# Fitting a minibinder to a phage tail protein

How can a small helical protein cover a surface where aromatic and aliphatic side chains lie among acidic groups and exposed backbone? It must bury the greasy parts without leaving polar groups stripped of both water and partners. The surface here belongs to a phage major tail protein of the TP901-1 family, possibly a single domain of it.

Target sequence: MASKITGMKVKLYIKDAATGKVLAGQRNASLSRSAETIDATSKDTEGFWKESLQGFKEFSIDADGAFIESDEAYSILETAYVNSENVDVYLELPSGTKYEGNCTITDFSLDFPYDDLVTYSLSLRGSGALVVTTAAQA

Starting binder: SNDKGLSPKEKRRKKYKEFRKMLKEMEKDAEKIKATGDKKKFKKFLKKNLKKLDKMLDYLNKIDDDDDEHLKNAKVGVKLLMRRFNLELAK

Structure prediction before any mutation:
Amino acid sequence: MASKITGMKVKLYIKDAATGKVLAGQRNASLSRSAETIDATSKDTEGFWKESLQGFKEFSIDADGAFIESDEAYSILETAYVNSENVDVYLELPSGTKYEGNCTITDFSLDFPYDDLVTYSLSLRGSGALVVTTAAQA
Amino acid sequence: SNDKGLSPKEKRRKKYKEFRKMLKEMEKDAEKIKATGDKKKFKKFLKKNLKKLDKMLDYLNKIDDDDDEHLKNAKVGVKLLMRRFNLELAK
């Protein structure tokens, strides 16, 4: 079963080397995780119940917001998107827990609503591991 | 004699609407042309539309109204699309 972390208090950071840059005007961010299942049912399985094993895991991140002014995080994303380069990102929860990973940018759409802020929609697909760093114990 | 029926503020708001419409069309057309794979056609499109974006930005930069939120938003939209098109052109 896939899991999802979402909320307006979750912040997506775009990394420039070791430094995280927050994407200004961010309204929503979500992390989705899932795993493939591998059928492991054998001819010796009793009771006719299927058996399964966890296969490859994947994650994705979706974010949206309103663009107020050009910022460094936007510049990193736009350059990476246009050049088909991966980005390193992390999501930070209010607790300080971080979810870090390398991502491809699968969508970075701009919209130009009449008499409103320019908005963005960002879709990231994980490439490799998602590393979880918890804050000091509560 | 004078332009009747529209105040300077109303003329600006009309221009902002026109610019927003043009930005939407440019972004849509850029994606369509890029998807064709025709790099020469795409570069020609980018150069042509960057000139239009320059003219839009010139118009907006002549307006001296630090409190106009719609002006600020219009400039952001033009600058963002100019940035994307310049990056694509530099490839």
């Amino acid at each position: 079963m896939a899991s999802k972390i979402t909320g307006m208090k979750v912040k997506l950071y775009i990394k420039d080397a070791a430094t995280g840059k927050v994407l200004a005007g961010q309204r929503n961010a979500s992390l989705s995780r899932s795993a493939e299942t591998i059928d492991a049912t054998s001819k010796d399985t009793e009771g006719f119940w299927k058996e399964s094993l966890q296969g490859f895991k994947e994650f994705s991140i979706d974010a949206d917001g309103a663009f107020i002014e050009s910022d460094e995080a936007y510049s990193i994303l736009e350059t990476a998107y246009v050049n088909s380069e991966n980005v390193d990102v992390y999501l930070e929860l209010p607790s300080g827990t971080k979810y870090e990973g390398n991502c491809t940018i699968t969508d970075f759409s701009l919209d130009f609503p009449y008499d409103d802020l320019v908005t963005y929609s960002l879709s990231l697909r994980g490439s490799g591991a998602l590393v979880v760093t918890t804050a000091a114990q509560a | 004699s004078n332009d009747k029926g529209l105040s300077p503020k109303e003329k600006r708001r009309k221009k902002y609407k026109e610019f927003r419409k043009m930005l939407k069309e440019m972004e849509k057309d850029a994606e369509k042309i890029k998807a064709t794979g025709d790099k020469k056609k795409f570069k020609k499109f980018l150069k042509k539309n960057l000139k239009k974006l320059d003219k839009m930005l010139d118009y907006l930069n002549k307006i001296d109204d630090d409190d106009d939120e719609h002006l600020k938003n219009a400039k952001v939209g033009v600058k963002l699309l100019m940035r994307r098109f310049n990056l694509e052109l530099a490839k």

Every structure and binding effect described here is computed, not measured. Each trial mutates the best design so far, which meets the target mainly through helices 1 and 3. Target residues are always marked as such; all others are the binder's.

## Polar side chains and their neighbours

Trial 1 makes R20A and R83M. R20 lies against target F112 and hydrogen-bonds to the backbone of target D116, while R83 touches target Y74 and bonds to target S75. Is this variant a gain, a loss or neutral for binding?

It is predicted to be neutral, so the starting design stays. A20 touches target F112 and Y114, and M83 meets target Y74 and E78. New packing may offset the lost hydrogen bonds.

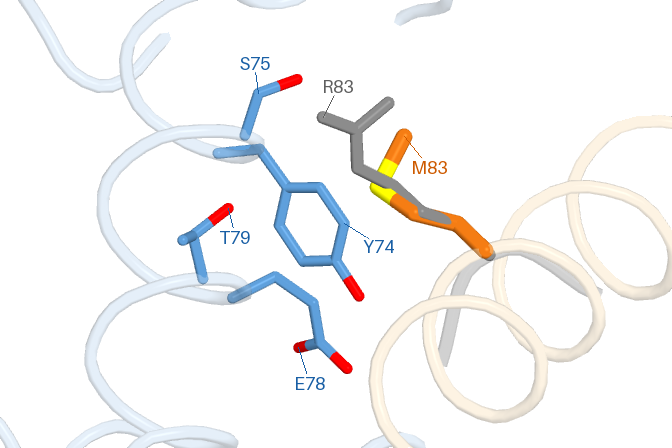
R83M beside target Y74, S75 and E78, with the old side chain gray, the new one orange and target residues blue. Dashes in these pictures mark polar contacts in a single prediction; the description keeps to bonds found in a majority of the models.

Trial 2 makes N73E and R84V. N73 touches target L117. R84 lies against target E78, Y81 and L110, forming a salt bridge with that glutamate and a hydrogen bond to the backbone of target F108. How well does this variant bind?

Far less well, by prediction, and no reliable pose emerges. Valine cannot replace arginine's polar links, a likely cost, though N73E may contribute.

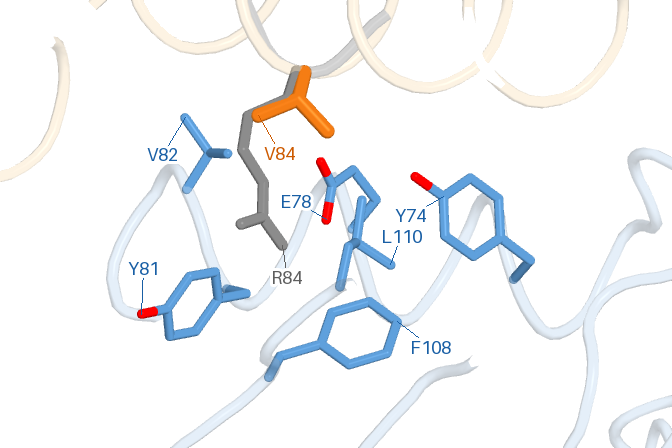
R84V laid onto the earlier design's pose, near target E78, Y81 and F108.

Trial 3 pairs G77W with R84H. G77 only grazes target F112 and V118, while R84 links target E78 and F108. Is the effect on affinity positive, negative or null?

The predicted effect is strongly negative, with no dependable placement. Histidine is probably too short to make both links, and tryptophan may not fit where glycine sits.

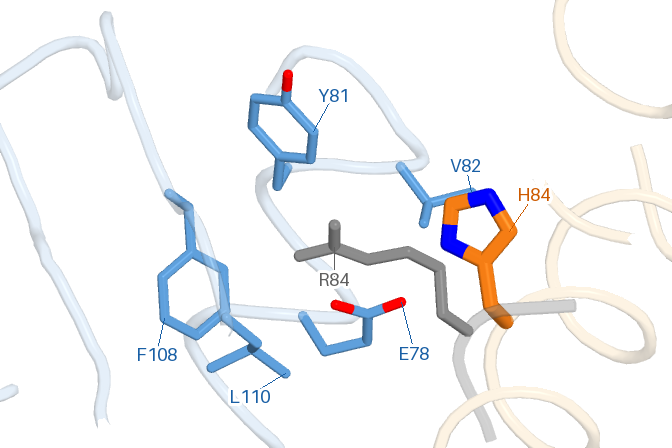
R84H among target E78, Y81, F108 and L110.

Trial 4 combines L23K, N73T and K91E. L23 rests on target F112, N73 touches target L117, and K91 bonds to the backbone of target V82. Does binding go down?

Yes, predicted binding drops sharply, and the pose is uncertain. A charge against the ring of target F112 could be costly, but the three mutations cannot be separated.

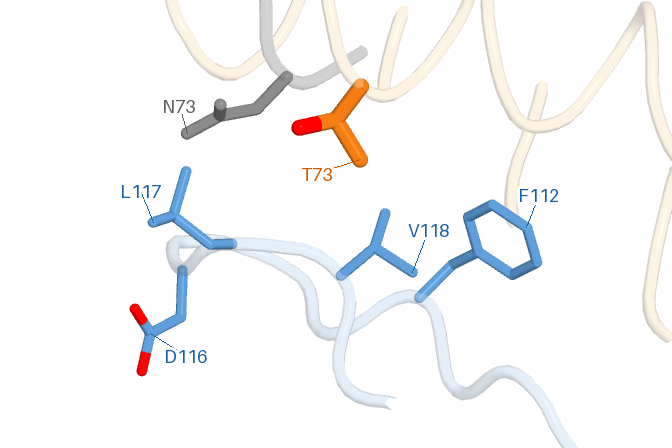
N73T near target D116, L117 and V118.

## The rim and the target strand

Trial 5 makes R13K and E88F. R13 forms a salt bridge with target D115, and E88 leans on target V82. Should this be labelled gain, loss or neutral?

It is a predicted gain, and both mutations are carried forward. K13 loses the salt bridge and merely brushes target Y114, while F88 sits on target V82. A nonpolar ring plausibly suits valine better than a carboxylate does, though neither mutation is tested alone.

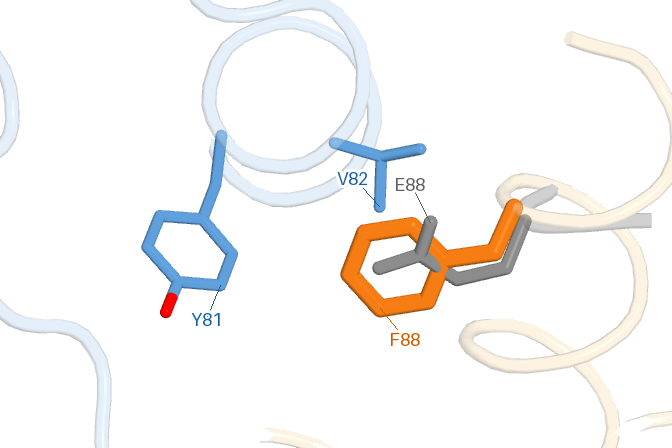
E88F beside target Y81 and V82.

Trial 6 makes E27L, H70N and N73D. E27 now bonds to the backbone of target L110 and touches target F112. H70 skims target Y114 and D115, and N73 touches target L117. How does binding compare afterwards?

It is modelled as weaker. L27 touches target L110 without the hydrogen bond, while N70 and D73 make much the same contacts as before. The missing bond, or a new acid near the target's acidic loop, may be responsible.

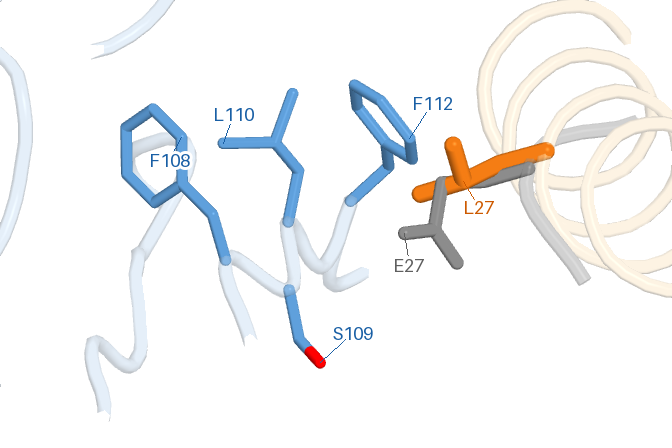
E27L beside target S109, L110 and F112.

Trial 7 combines K13W, N73K and G77I. K13 brushes target Y114, N73 meets target L117, and G77 lies just within reach of target F112 and V118. Does this rate as positive, negative or null?

It rates as heavily negative in the prediction, with no trustworthy pose. As in trial 3, bulk at position 77 may force the surfaces apart, although the accompanying mutations cloud that inference.

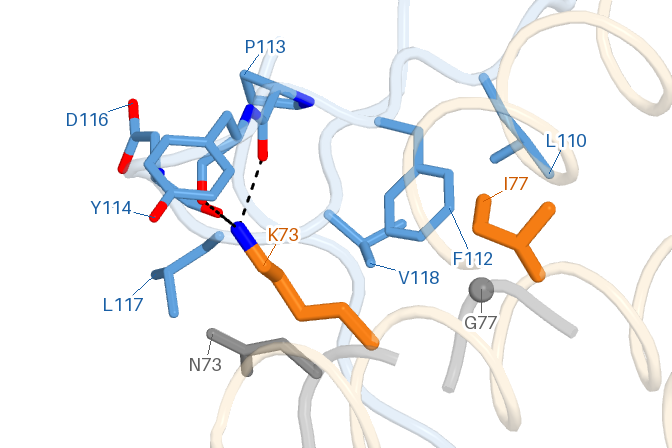
N73K and G77I near target F112, L117 and V118.

## The middle of helix 3

Trial 8 makes E27L and L80T. E27 bonds to the backbone of target L110, and L80 nestles among target F67, Y74 and V118. Does binding fall?

Yes, it is predicted to fall. L27 touches target L110 and F112 but cannot make the bond, and T80 contacts only target L110. A small polar side chain probably fills leucine's hydrophobic patch poorly.

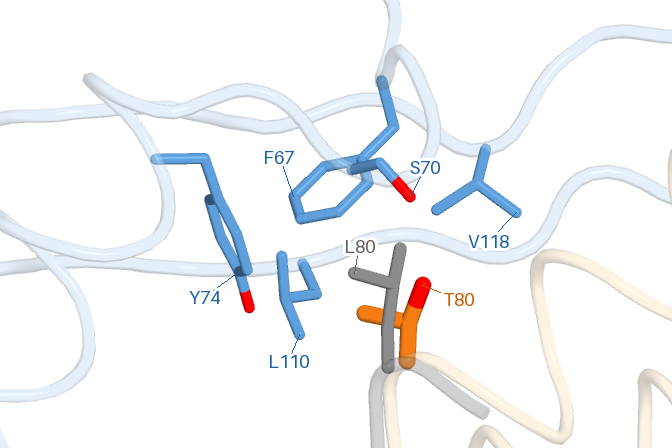
L80T among target F67, Y74, L110 and V118.

Trial 9 makes E31F and L80V. E31 hydrogen-bonds to target Y81, and L80 covers target F67, Y74 and V118. Is this a gain, a loss or neither?

It is a computed loss. F31 finds no lasting contact, while V80 touches target F67 and L110 but misses target Y74 and V118. Position 80 may need reach as well as hydrophobicity.

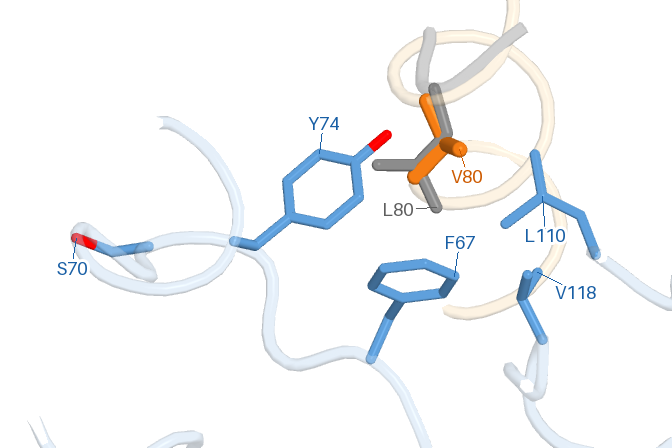
L80V among target F67, Y74, L110 and V118.

Trial 10 joins E27L to R84Y. Both old residues bond to target backbone, and R84 also pairs with target E78. How well does the result bind?

It is expected to bind less well. L27 touches target L110 and Y84 rests on target E78 and V82, but both backbone bonds and the salt bridge vanish. Packing alone seems an inadequate substitute.

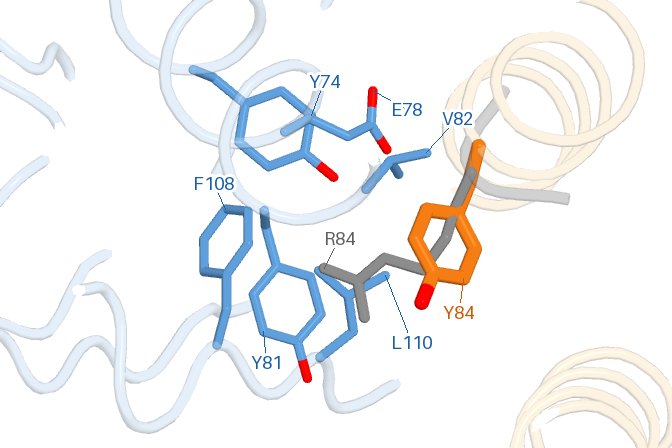
R84Y beside target E78, V82 and F108.

Trial 11 makes K17T and V76F. K17 lies on target Y114, and V76 makes glancing contact with target F67, I68 and V118. Is the change positive, negative or null for affinity?

The prediction is null, and neither mutation is kept. T17 still touches target Y114, and F76 spreads over target F67, E69, S70 and V118. The contacts do not explain why broader coverage brings no benefit.

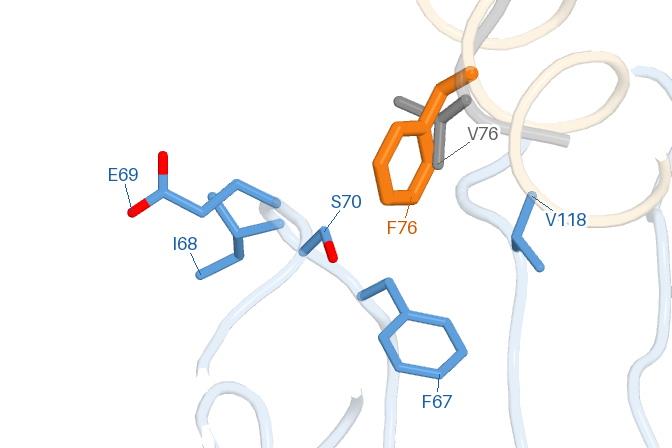
V76F beside target F67, E69, S70 and V118.

Trial 12 combines L80G, R83E and L87D. L80 occupies the hydrophobic patch, R83 bonds to target S75, and L87 touches target E78 and V82. Does binding go down?

Yes, steeply in the model, which finds no convincing pose. Glycine presumably leaves the patch uncovered, while the two new acids may repel target E78.

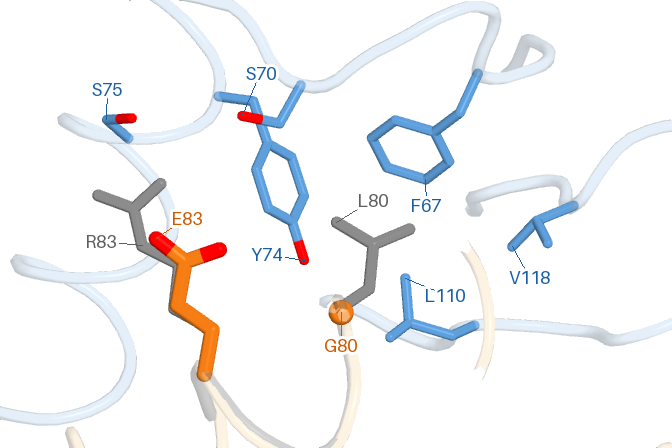
L80G and R83E laid onto the earlier design's pose, near target F67, Y74 and S75.

## Helix 1 and the positions alongside it

Trial 13 makes R20G, H70I and F88L. R20 touches target F112 and bonds to the backbone of target P113 and D116. H70 skims target Y114 and D115, and F88 covers target V82. Which label fits: gain, loss or neutral?

The predicted label is loss. G20 hardly reaches target F112, while I70 touches target D115 and L88 stays on target V82. Since alanine is tolerated in trial 1, lost packing or a looser helix is a likelier cause than lost charge, and the other mutations may matter too.

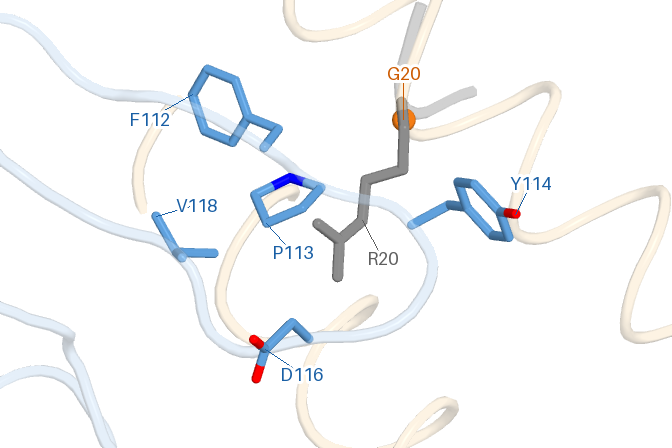
R20G near target F112, P113 and D116.

Trial 14 makes E27Q and K91Q. E27 bonds to the backbone of target L110 and touches target F112, while K91 now only grazes target V82 and N83. How well does this binder bind?

It is predicted to bind far better and becomes the best design so far. Q27 keeps the backbone bond and lies along target S109 and L110. Q91 bonds to target N83 and the backbone of target V82. Either amide may help by supplying hydrogen bonds without burying a charge.

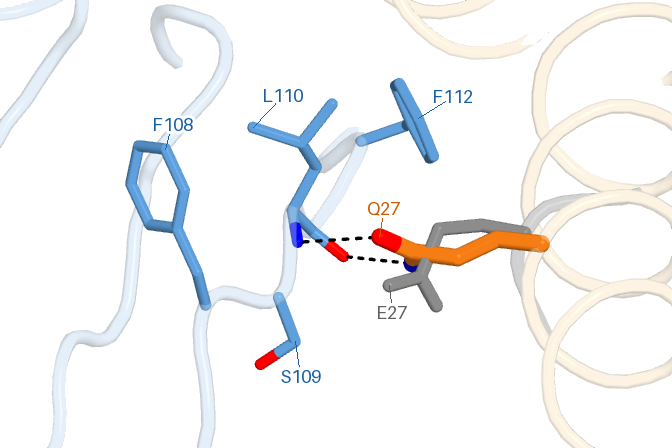
E27Q beside target S109, L110 and F112.

Trial 15 makes E31W and L80D. E31 bonds to target Y81, and L80 sits among target F67, Y74 and V118. Is this positive, negative or null?

The computed effect is severely negative, leaving no credible pose. A carboxylate in the hydrophobic patch is the likeliest cause, though tryptophan may add to it.

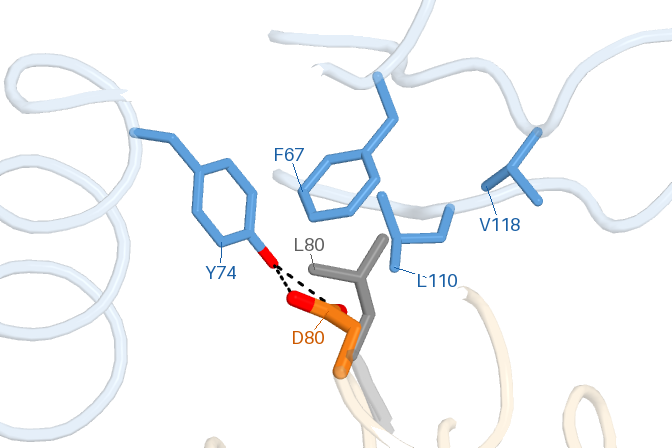
L80D among target F67, Y74, L110 and V118.

Trial 16 combines E31K, D66P and V76T. E31 bonds to target Y81, the loop residue D66 has no persistent target contact, and V76 touches target F67 and V118. Does binding decline?

No, predicted binding rises, and all three mutations are kept. K31 forms a salt bridge with target D107 and bonds to target S109. T76 retains valine's contacts, and P66 gains none. The new charge pair is a plausible but unisolated cause.

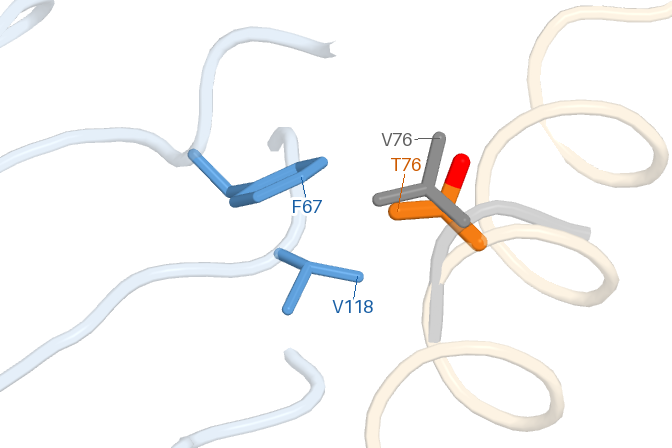
V76T beside target F67 and V118.

Trial 17 makes Q27R and L87K. Q27 lies along target S109 and L110, bonding to the latter's backbone, and L87 covers target V82. Is the variant a gain, a loss or neutral?

It is a large predicted loss, with no settled pose. Arginine may crowd the target strand, and lysine brings charge to a nonpolar contact.

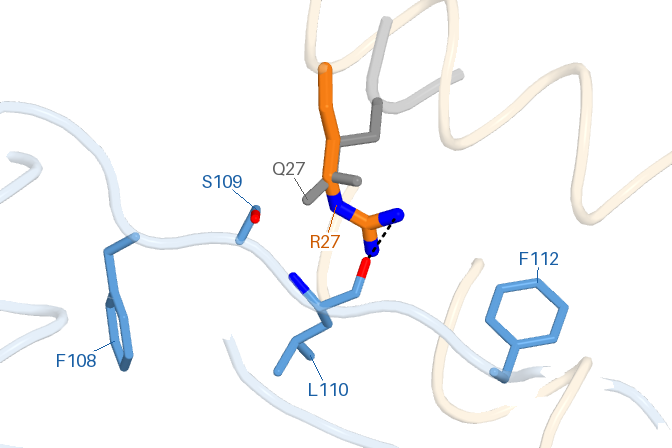
Q27R beside target S109, L110 and F112.

Trial 18 makes K13D and R20M. K13 touches target Y114, and R20 now lies across target F112, P113 and Y114. How well does the binder hold afterwards?

About as well as before, by prediction, so neither mutation is adopted. D13 still touches target Y114, and M20 covers target F112 and P113. Charge appears to matter little at either position.

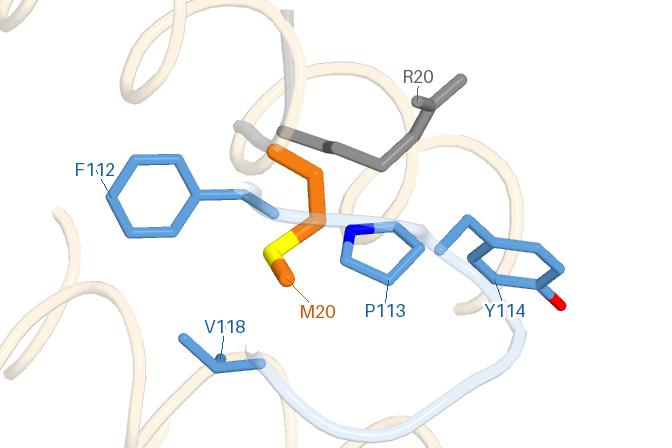
R20M beside target F112, P113 and Y114.

## The whole interface

The best design overall comes from trial 16. It carries R13K, E27Q, E31K, D66P, V76T, E88F and K91Q, has a confidently modelled interface, and is predicted to bind far better than the start.

Final sequence: SNDKGLSPKEKRKKKYKEFRKMLKEMQKDAKKIKATGDKKKFKKFLKKNLKKLDKMLDYLNKIDDPDDEHLKNAKTGVKLLMRRFNLFLAQ

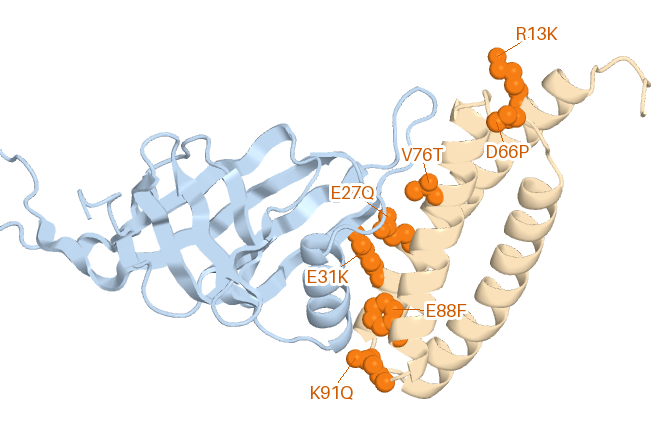
The final complex, with the target pale blue, the binder pale orange and side chains that differ from the start as orange spheres.

Because mutations always come in groups, each position's preference is an inference. On helix 3, the predictions favor leucine at 80 for the patch around target F67 and Y74, arginine at 84 for target E78 and the backbone of target F108, and hydrophobic residues at 87 and 88 over target V82. They also favor retaining N73 and G77, with glutamine at 91 just beyond the helix.

On helix 1, they favor leucine at 23 against target F112, glutamine at 27 for the backbone of target L110, and lysine at 31 near target D107. Positions 13, 17, 20 and 76 allow some variety. The predictions disfavor glycine at 20, leucine or arginine at 27, bulk at 77, smaller or charged residues at 80, replacement of R84, and charge at 87.